The nanobody in this study covers a patch of helices and neighbouring loops on tRNA-dihydrouridine synthase from Bacillota, a surface that mixes aromatic and aliphatic side chains with exposed backbone.

Target sequence: MKTYFEKGYIPERPTLQDMVEVMLRHARMMVQYKGEFTGIHEMRKHVAWYTGGYPNSSKLRDEVNHVESMEELEQLLRSWQRHQ

Starting binder: QVQLVESGGGLVQPGGSLRLSCAASGFTFSNYFMGWFRQDPGKEREFVAALNRDGSFTAYADSVKGRFTISRDNAKNTLYLQMNNPKPEDTAVYYCARLRFPPGFGDPENVDYWGQGTQVTVSS

Here is the predicted structure of the unmutated complex.
Amino acid sequence: MKTYFEKGYIPERPTLQDMVEVMLRHARMMVQYKGEFTGIHEMRKHVAWYTGGYPNSSKLRDEVNHVESMEELEQLLRSWQRHQ
Amino acid sequence: QVQLVESGGGLVQPGGSLRLSCAASGFTFSNYFMGWFRQDPGKEREFVAALNRDGSFTAYADSVKGRFTISRDNAKNTLYLQMNNPKPEDTAVYYCARLRFPPGFGDPENVDYWGQGTQVTVSS
């Protein structure tokens, strides 16, 4: 896990869209490294870290705990982004 | 210019307390995850603690859980580390760090800017 993000990938002043893309890249690398079950379950905590302080982040945090696949995670995060 | 300037280091007795501060400038402090790392001479920097943008989520190294508390004041652009019940093994240079991602088991390559460090010495 320690070096799978490229330096400079996150823009210096990220938009909400930039943050969602970082979360999705993080999740894909977790899935690639640890498999989908473990990767997606660990991503649940990371989503909370990224989104803390945004409106409706408590609801997102509750919903993400039921996500079981990369596809479900992407749908949830993109839906959340659209309703911001 | 991004700057991270630590202060509050010094000599402390075991069982005492010390609070480190990190004054941040040159960026929108409230947009970034922040952390503390420490380094013994001749070793790599080790993760101590991190928190997200509003401080609602924190992570700690096992060696400091229950003794150290990370916090931030976004209105003052300042990061803190409250060190309670320090032990001689906590002696190190402590670095303020700006993080790009949530901490992944204390990965120092997650850090995009480092402070200059402040020495903490816990007497034995």
């Amino acid at each position: 896990m320690k070096t799978y993000f490229e330096k400079g990938y996150i823009p210096e002043r990220p938009t909400l869209q930039d943050m969602v893309e970082v979360m999705l890249r993080h999740a894909r690398m977790m899935v690639q490294y640890k498999g989908e079950f473990t990767g997606i379950h660990e991503m649940r905590k990371h989503v909370a870290w990224y989104t803390g302080g945004y409106p409706n982040s408590s609801k997102l945090r509750d919903e993400v705990n039921h996500v079981e696949s990369m596809e479900e995670l992407e749908q949830l995060l993109r839906s959340w982004q659209r309703h911001q | 210019q991004v700057q991270l300037v630590e202060s509050g280091g010094g000599l402390v007795q075991p069982g005492g307390s010390l609070r480190l501060s990190c004054a941040a400038s040159g960026f929108t402090f409230s947009n970034y995850f922040m952390g503390w790392f420490r380094q013994d001479p001749g070793k790599e920097r080790e993760f101590v603690a991190a928190l997200n943008r509003d401080g609602s989520f924190t992570a700690y190294a096992d060696s400091v859980k229950g003794r150290f508390t990370i916090s931030r004041d976004n209105a003052k652009n300042t990061l803190y580390l409250q060190m309670n019940n320090p032990k001689p093994e906590d002696t190190a240079v402590y670095y303020c760090a700006r993080l790009r991602f949530p901490p992944g088991f204390g990965d120092p390559e997650n850090v995009d800017y480092w402070g200059q460090g402040t020495q903490v010495t816990v007497s034995s």

Residues are numbered sequentially along each chain, not by an antibody scheme. At the start, binder F33, F57 and P102 gather around target W49, while CDR2 hydrogen-bonds to the nearby backbone. All structures and outcomes here are model predictions, and no binding has been measured.

## Candidate 1

Q: What do F57V in CDR2 and D107E in CDR3 do to the starting design?

A: Computed binding stays about level, so neither is kept. The smaller V57 still rests on target A48 and W49 but no longer reaches R61, and position 107 has little contact either way. Binder Y32 loses its hydrogen bond to target E12. The ring at 57 appears dispensable.

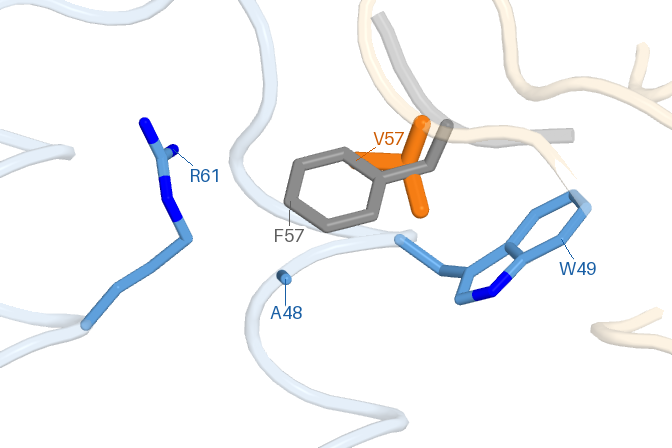
F57V beside target A48, W49 and R61, with the old side chain gray, the new one orange and target residues blue, as in all close-ups. Dashes in these pictures mark polar contacts in a single prediction; the description keeps to bonds found in a majority of the models.

## Candidate 2

Q: How does the starting design take N52Y and R53F, both in CDR2?

A: The predicted effect is negative. Binder N52 and R53 hydrogen-bond to the target backbone at W49, Y50 and G52. Aromatic rings probably cannot reproduce those bonds, though the model finds no reliable pose to confirm this.

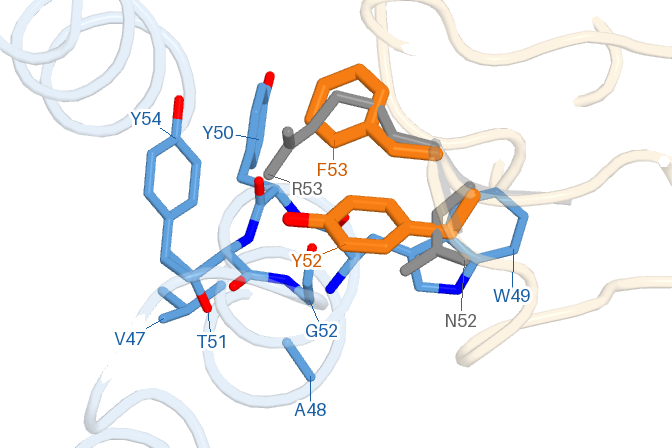
N52Y and R53F overlaid on the earlier pose, near target W49, Y50, G52 and Y54.

## Candidate 3

Q: What about Y32K, A50V and F101A, one in each CDR?

A: This is a poorer predicted binder, and its placement is uncertain. The mutations remove binder Y32, which bonds to the target E12 backbone, and the F101 ring, which lies against target F5, I10 and V22. They also add bulk near target W49. Any of these could contribute.

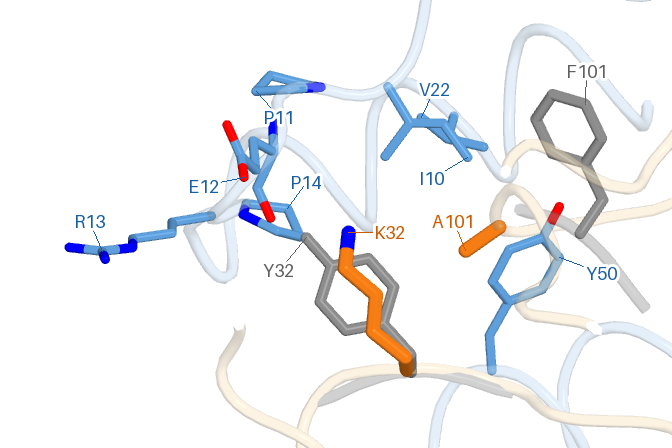
Y32K and F101A overlaid on the earlier pose, near target I10, E12 and V22.

## Candidate 4

Q: What follows from F57S in CDR2 with G104F and F105K in CDR3?

A: Computed binding goes up, and this becomes the current lead. Binder S57 and K105 touch target W49, while F104 only grazes target V22 and Y50. The nanobody repositions, giving up some packing but gaining hydrogen bonds from its N52 to the target A48 backbone and from its R53 to target Y54. The benefit may come from that new fit, and no single mutation can be credited.

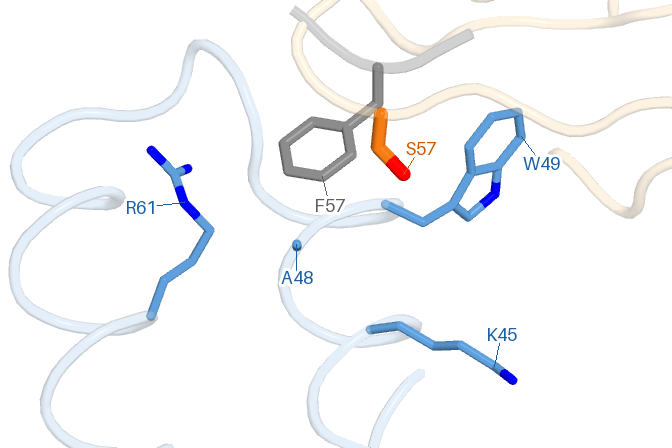
F57S near target K45, A48, W49 and R61.

## Candidate 5

Q: How does the current lead respond to F33L in CDR1 and R53F in CDR2?

A: The modelled interaction gets much weaker, with no dependable pose. In the lead, binder F33 packs against target W49 and Y50, and binder R53 hydrogen-bonds to target Y54. Phenylalanine at 53 removes a positive charge close to target R13, but any relief seems outweighed by losing that bond, the ring at 33, or both.

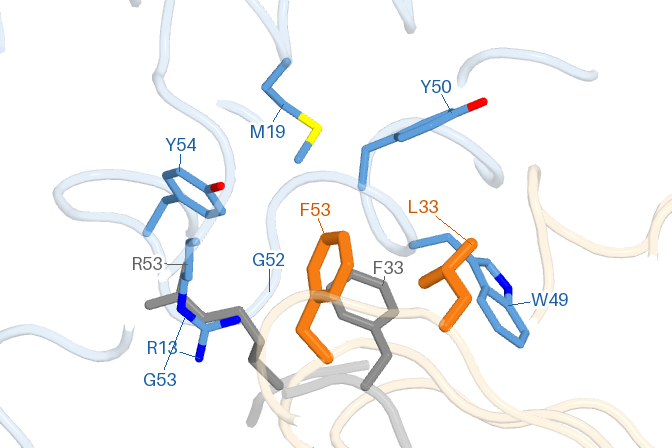
F33L and R53F near target R13, W49, Y50 and Y54.

## Candidate 6

Q: Where do L51Y and N52G in CDR2, with F101I in CDR3, take the design?

A: Computed binding drops sharply, and the model cannot place the binder reliably. Glycine lacks the amide with which binder N52 bonds to the target A48 and W49 backbone. Isoleucine may also cover target P14, D18, M19 and V22 less well than F101 does. Binder L51 has hardly any contact to lose.

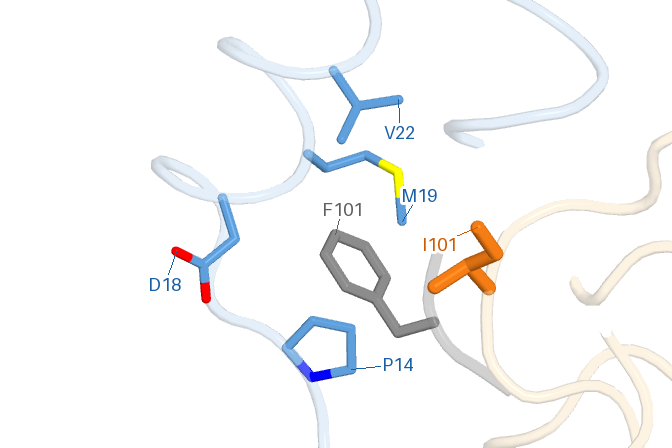
F101I overlaid on the earlier pose, near target P14, D18, M19 and V22.

## Candidate 7

Q: What happens with N31D in CDR1 and F104R in CDR3?

A: The pair is predicted to diminish binding. Binder N31 lies against target R13, so aspartate might seem a natural partner. Arginine at 104, however, puts a charge near target V22 and Y50, which may be unfavorable. The pose is too uncertain to test either idea.

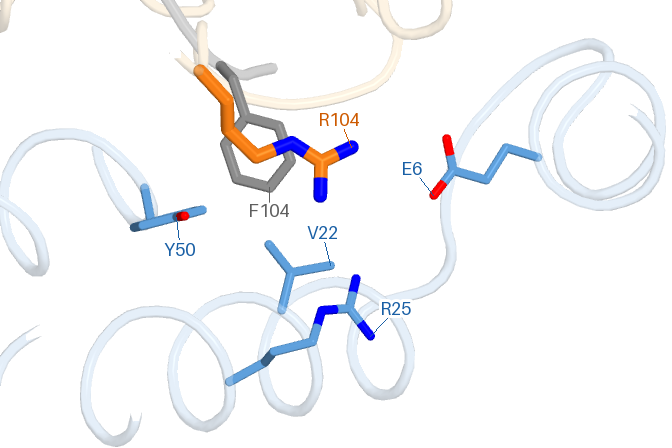
F104R near target E6, V22, R25 and Y50.

## Candidate 8

Q: What is the effect of D54F and S56T in CDR2 plus F104W in CDR3?

A: The predicted effect is strongly negative, and no trustworthy pose emerges. Binder D54 sits against target G52 and G53 and hydrogen-bonds to the G53 backbone, a role a phenyl ring is ill suited to. Binder S56 and F104 make only marginal contact, though larger replacements could crowd the interface.

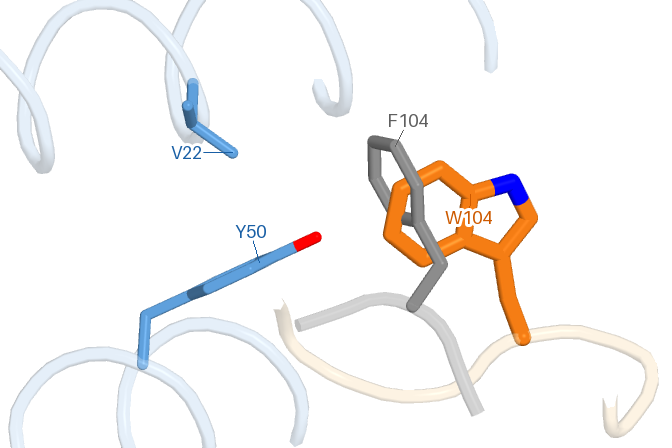
F104W overlaid on the earlier pose, near target V22 and Y50.

## Candidate 9

Q: How do three CDR2 glutamates, L51E, N52E and S57E, fare?

A: They make a far poorer predicted binder, without a settled pose. All three positions lie near target W49. Clustered negative charges would be costly to bury beside that ring, and glutamate cannot donate hydrogen bonds to backbone carbonyls as binder N52 can.

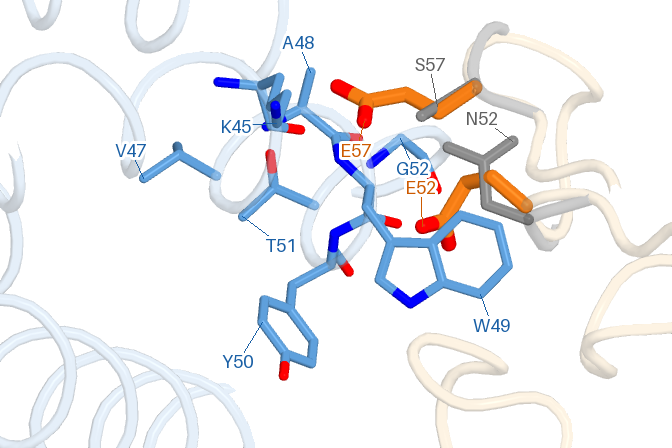
N52E and S57E overlaid on the earlier pose, near target K45, A48 and W49.

## Candidate 10

Q: What if CDR3 takes two aliphatic side chains, F101L and F104I?

A: Computed binding goes down. In an altered pose, binder L101 lies on target F5 and I10, away from the P14, M19 and V22 patch, and I104 just brushes target Y4 and H26. The bond from binder R53 to target Y54 disappears. Hydrophobicity alone seems insufficient, so ring shape may matter.

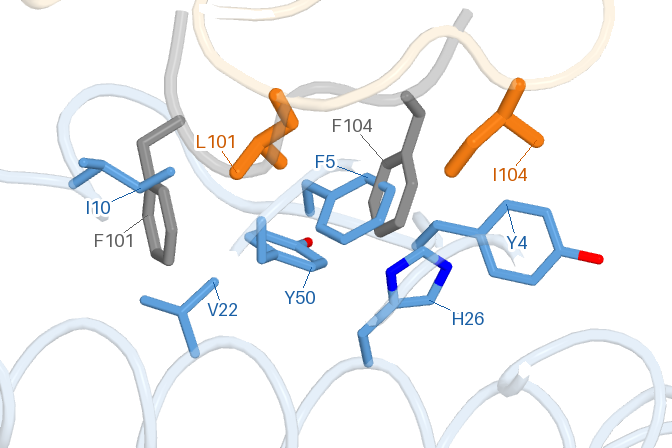
F101L and F104I near target F5, I10, V22 and H26, with the old binder overlaid on the new pose.

## Candidate 11

Q: What comes of K105F and G106A in CDR3?

A: The modelled interaction gets much stronger, making this the current lead. Binder K105 touched target W49, whereas the restored phenylalanine settles on target H26 and M29, which offer a ring and a nonpolar side chain. The pose adjusts: binder F104 now nestles among target H26, H46, W49 and Y50, and binder F33 reaches target M19. A106 has no lasting contact but may stiffen the loop, so the two mutations share the credit.

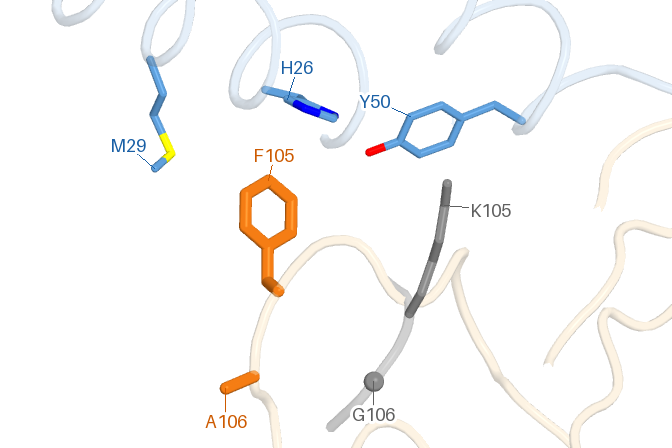
K105F and G106A near target H26, M29 and Y50, with the old binder overlaid on the new pose.

## Candidate 12

Q: How does this lead handle N31D in CDR1 with F101S and F104M in CDR3?

A: Computed binding falls steeply. The binder shifts, and its small, polar S101 leaves target P14, M19 and V22. M104 keeps target H26 and H46 but loses W49 and Y50. Binder D31 scarcely meets target R13 despite their opposite charges. The lost aromatic packing is the likely cost.

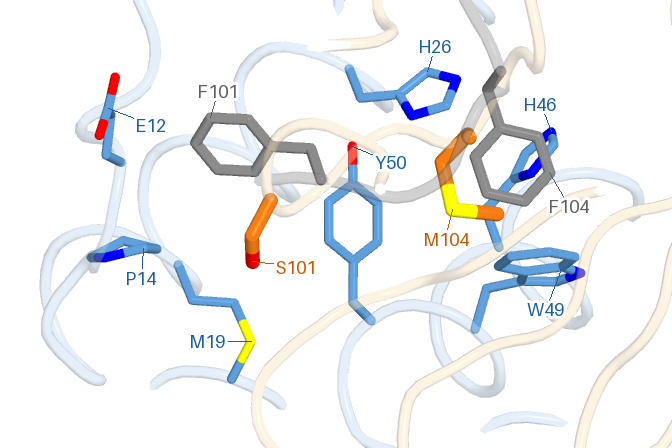
F101S and F104M near target P14, M19, H26, H46, W49 and Y50.

## Candidate 13

Q: What results from F33V, T58Y and F104L, spread across the three CDRs?

A: The predicted effect is large and negative. As the pose changes, binder V33 keeps target W49 but loses M19 and Y50, and L104 finds no stable partner. Binder Y58 lacks the backbone hydrogen bond that T58 makes to target W49. The smaller side chains at 33 and 104 probably leave this aromatic surface poorly covered.

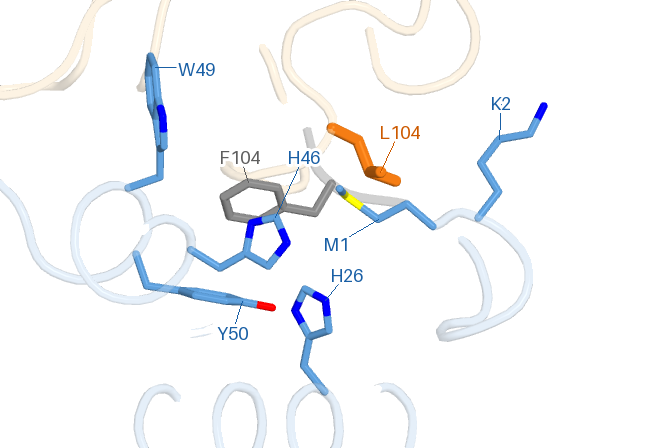
F104L near target H26, H46, W49 and Y50.

## Candidate 14

Q: What do Y32N in CDR1 and T58G in CDR2 bring?

A: The modelled interaction weakens. Binder Y32 packs against target R13, which the shorter asparagine hardly reaches, and neighbouring N31 loses that contact too. Binder G58 no longer bonds to target W49. Because that bond comes from the binder's backbone, threonine may help by holding the chain in shape.

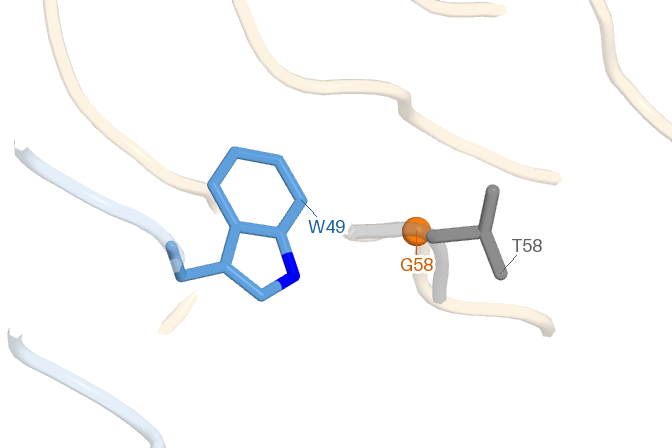
T58G beside target W49.

## Candidate 15

Q: How do D54T and A59S in CDR2 play out?

A: These modest changes are predicted to diminish binding. Binder T54 loses aspartate's hydrogen bond to target G53, and the more polar S59 only skims target W49, where alanine packed. Binder N52 also loses its bond to the W49 backbone, and a new bond from binder R53 to target Y50 apparently does not compensate.

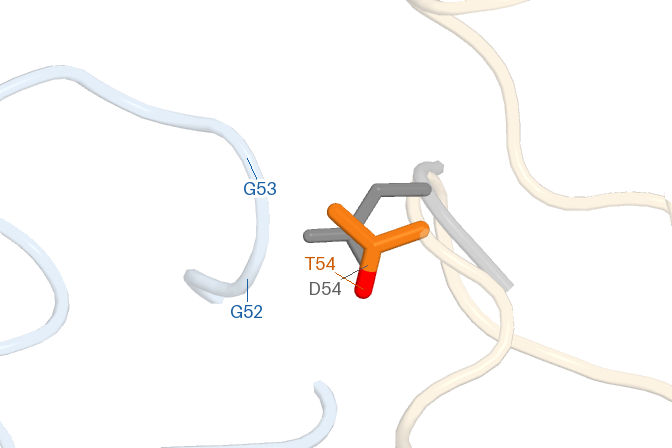
D54T beside target G52 and G53.

## Candidate 16

Q: What about Y32F in CDR1 with F101K and P102T in CDR3?

A: This is a much poorer predicted binder, with no credible pose. Lysine brings charge to the nonpolar patch of target P14, M19 and V22. Threonine replaces a rigid proline that fits against target W49 and Y50. Both plausibly cost more than removing the hydroxyl of binder Y32.

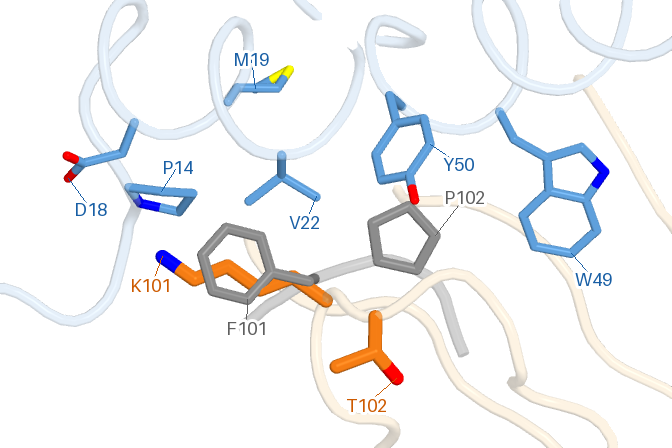
F101K and P102T near target P14, M19, V22, W49 and Y50.

## Candidate 17

Q: What happens with N31Q and F33V in CDR1 and L51F in CDR2?

A: Computed binding goes down markedly. Binder V33 again loses target M19 and Y50, Q31 loosens from target R13, and F51 gains no real contact. The nanobody moves, and its hydrogen bonds to target Y54 and from T58 to target W49 vanish. Every candidate replacing F33 fares much worse, which suggests its ring matters, although it is never changed alone.

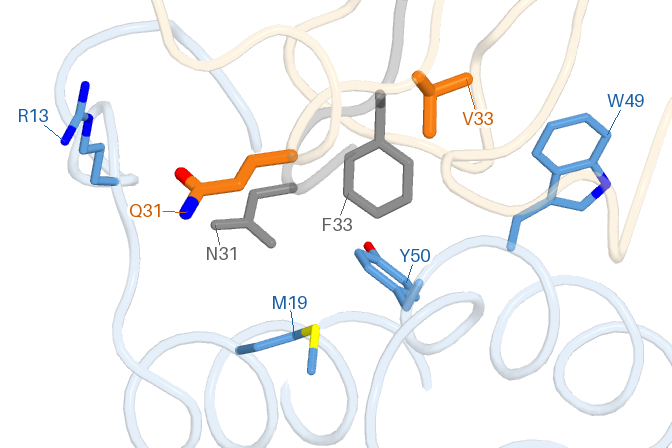
N31Q and F33V near target R13, M19, W49 and Y50.

## The resulting design

Candidate 11 is the best overall, a far better predicted binder than the start, with a confidently modelled interface. It carries F57S, G104F and G106A, and position 105 is back to its original phenylalanine.

Final binder: QVQLVESGGGLVQPGGSLRLSCAASGFTFSNYFMGWFRQDPGKEREFVAALNRDGSSTAYADSVKGRFTISRDNAKNTLYLQMNNPKPEDTAVYYCARLRFPPFFADPENVDYWGQGTQVTVSS

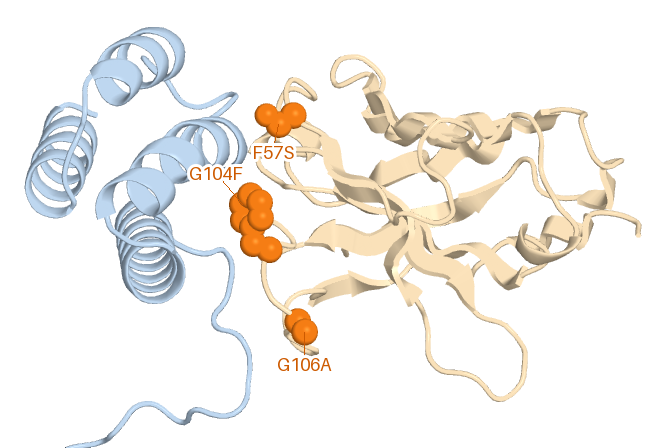
The whole final complex, with the target pale blue, the binder pale orange and side chains that differ from the start as orange spheres.

## What this target wants

The predictions favor aromatic cover over the target's helices: binder F33 on target M19, W49 and Y50; F101 on P14, M19 and V22; F104 among H26, H46, W49 and Y50; and F105 on H26 and M29. Target W49 is the hub, also contacted by the binder's compact A50, S57, A59, P102 and P103.

Along the exposed backbone and loops, they favor polar partners: binder N52 and the T58 backbone bonding to target W49, binder R53 to target Y54, and binder D54 to target G53. Binder N31 and Y32 rest against target R13.

The predictions disfavor shrinking or charging the rings at binder positions 33, 101 and 104, putting aromatics at 52 to 54, and clustering acidic residues near target W49. Since every candidate combines mutations, these preferences are inferred from patterns and are not isolated effects.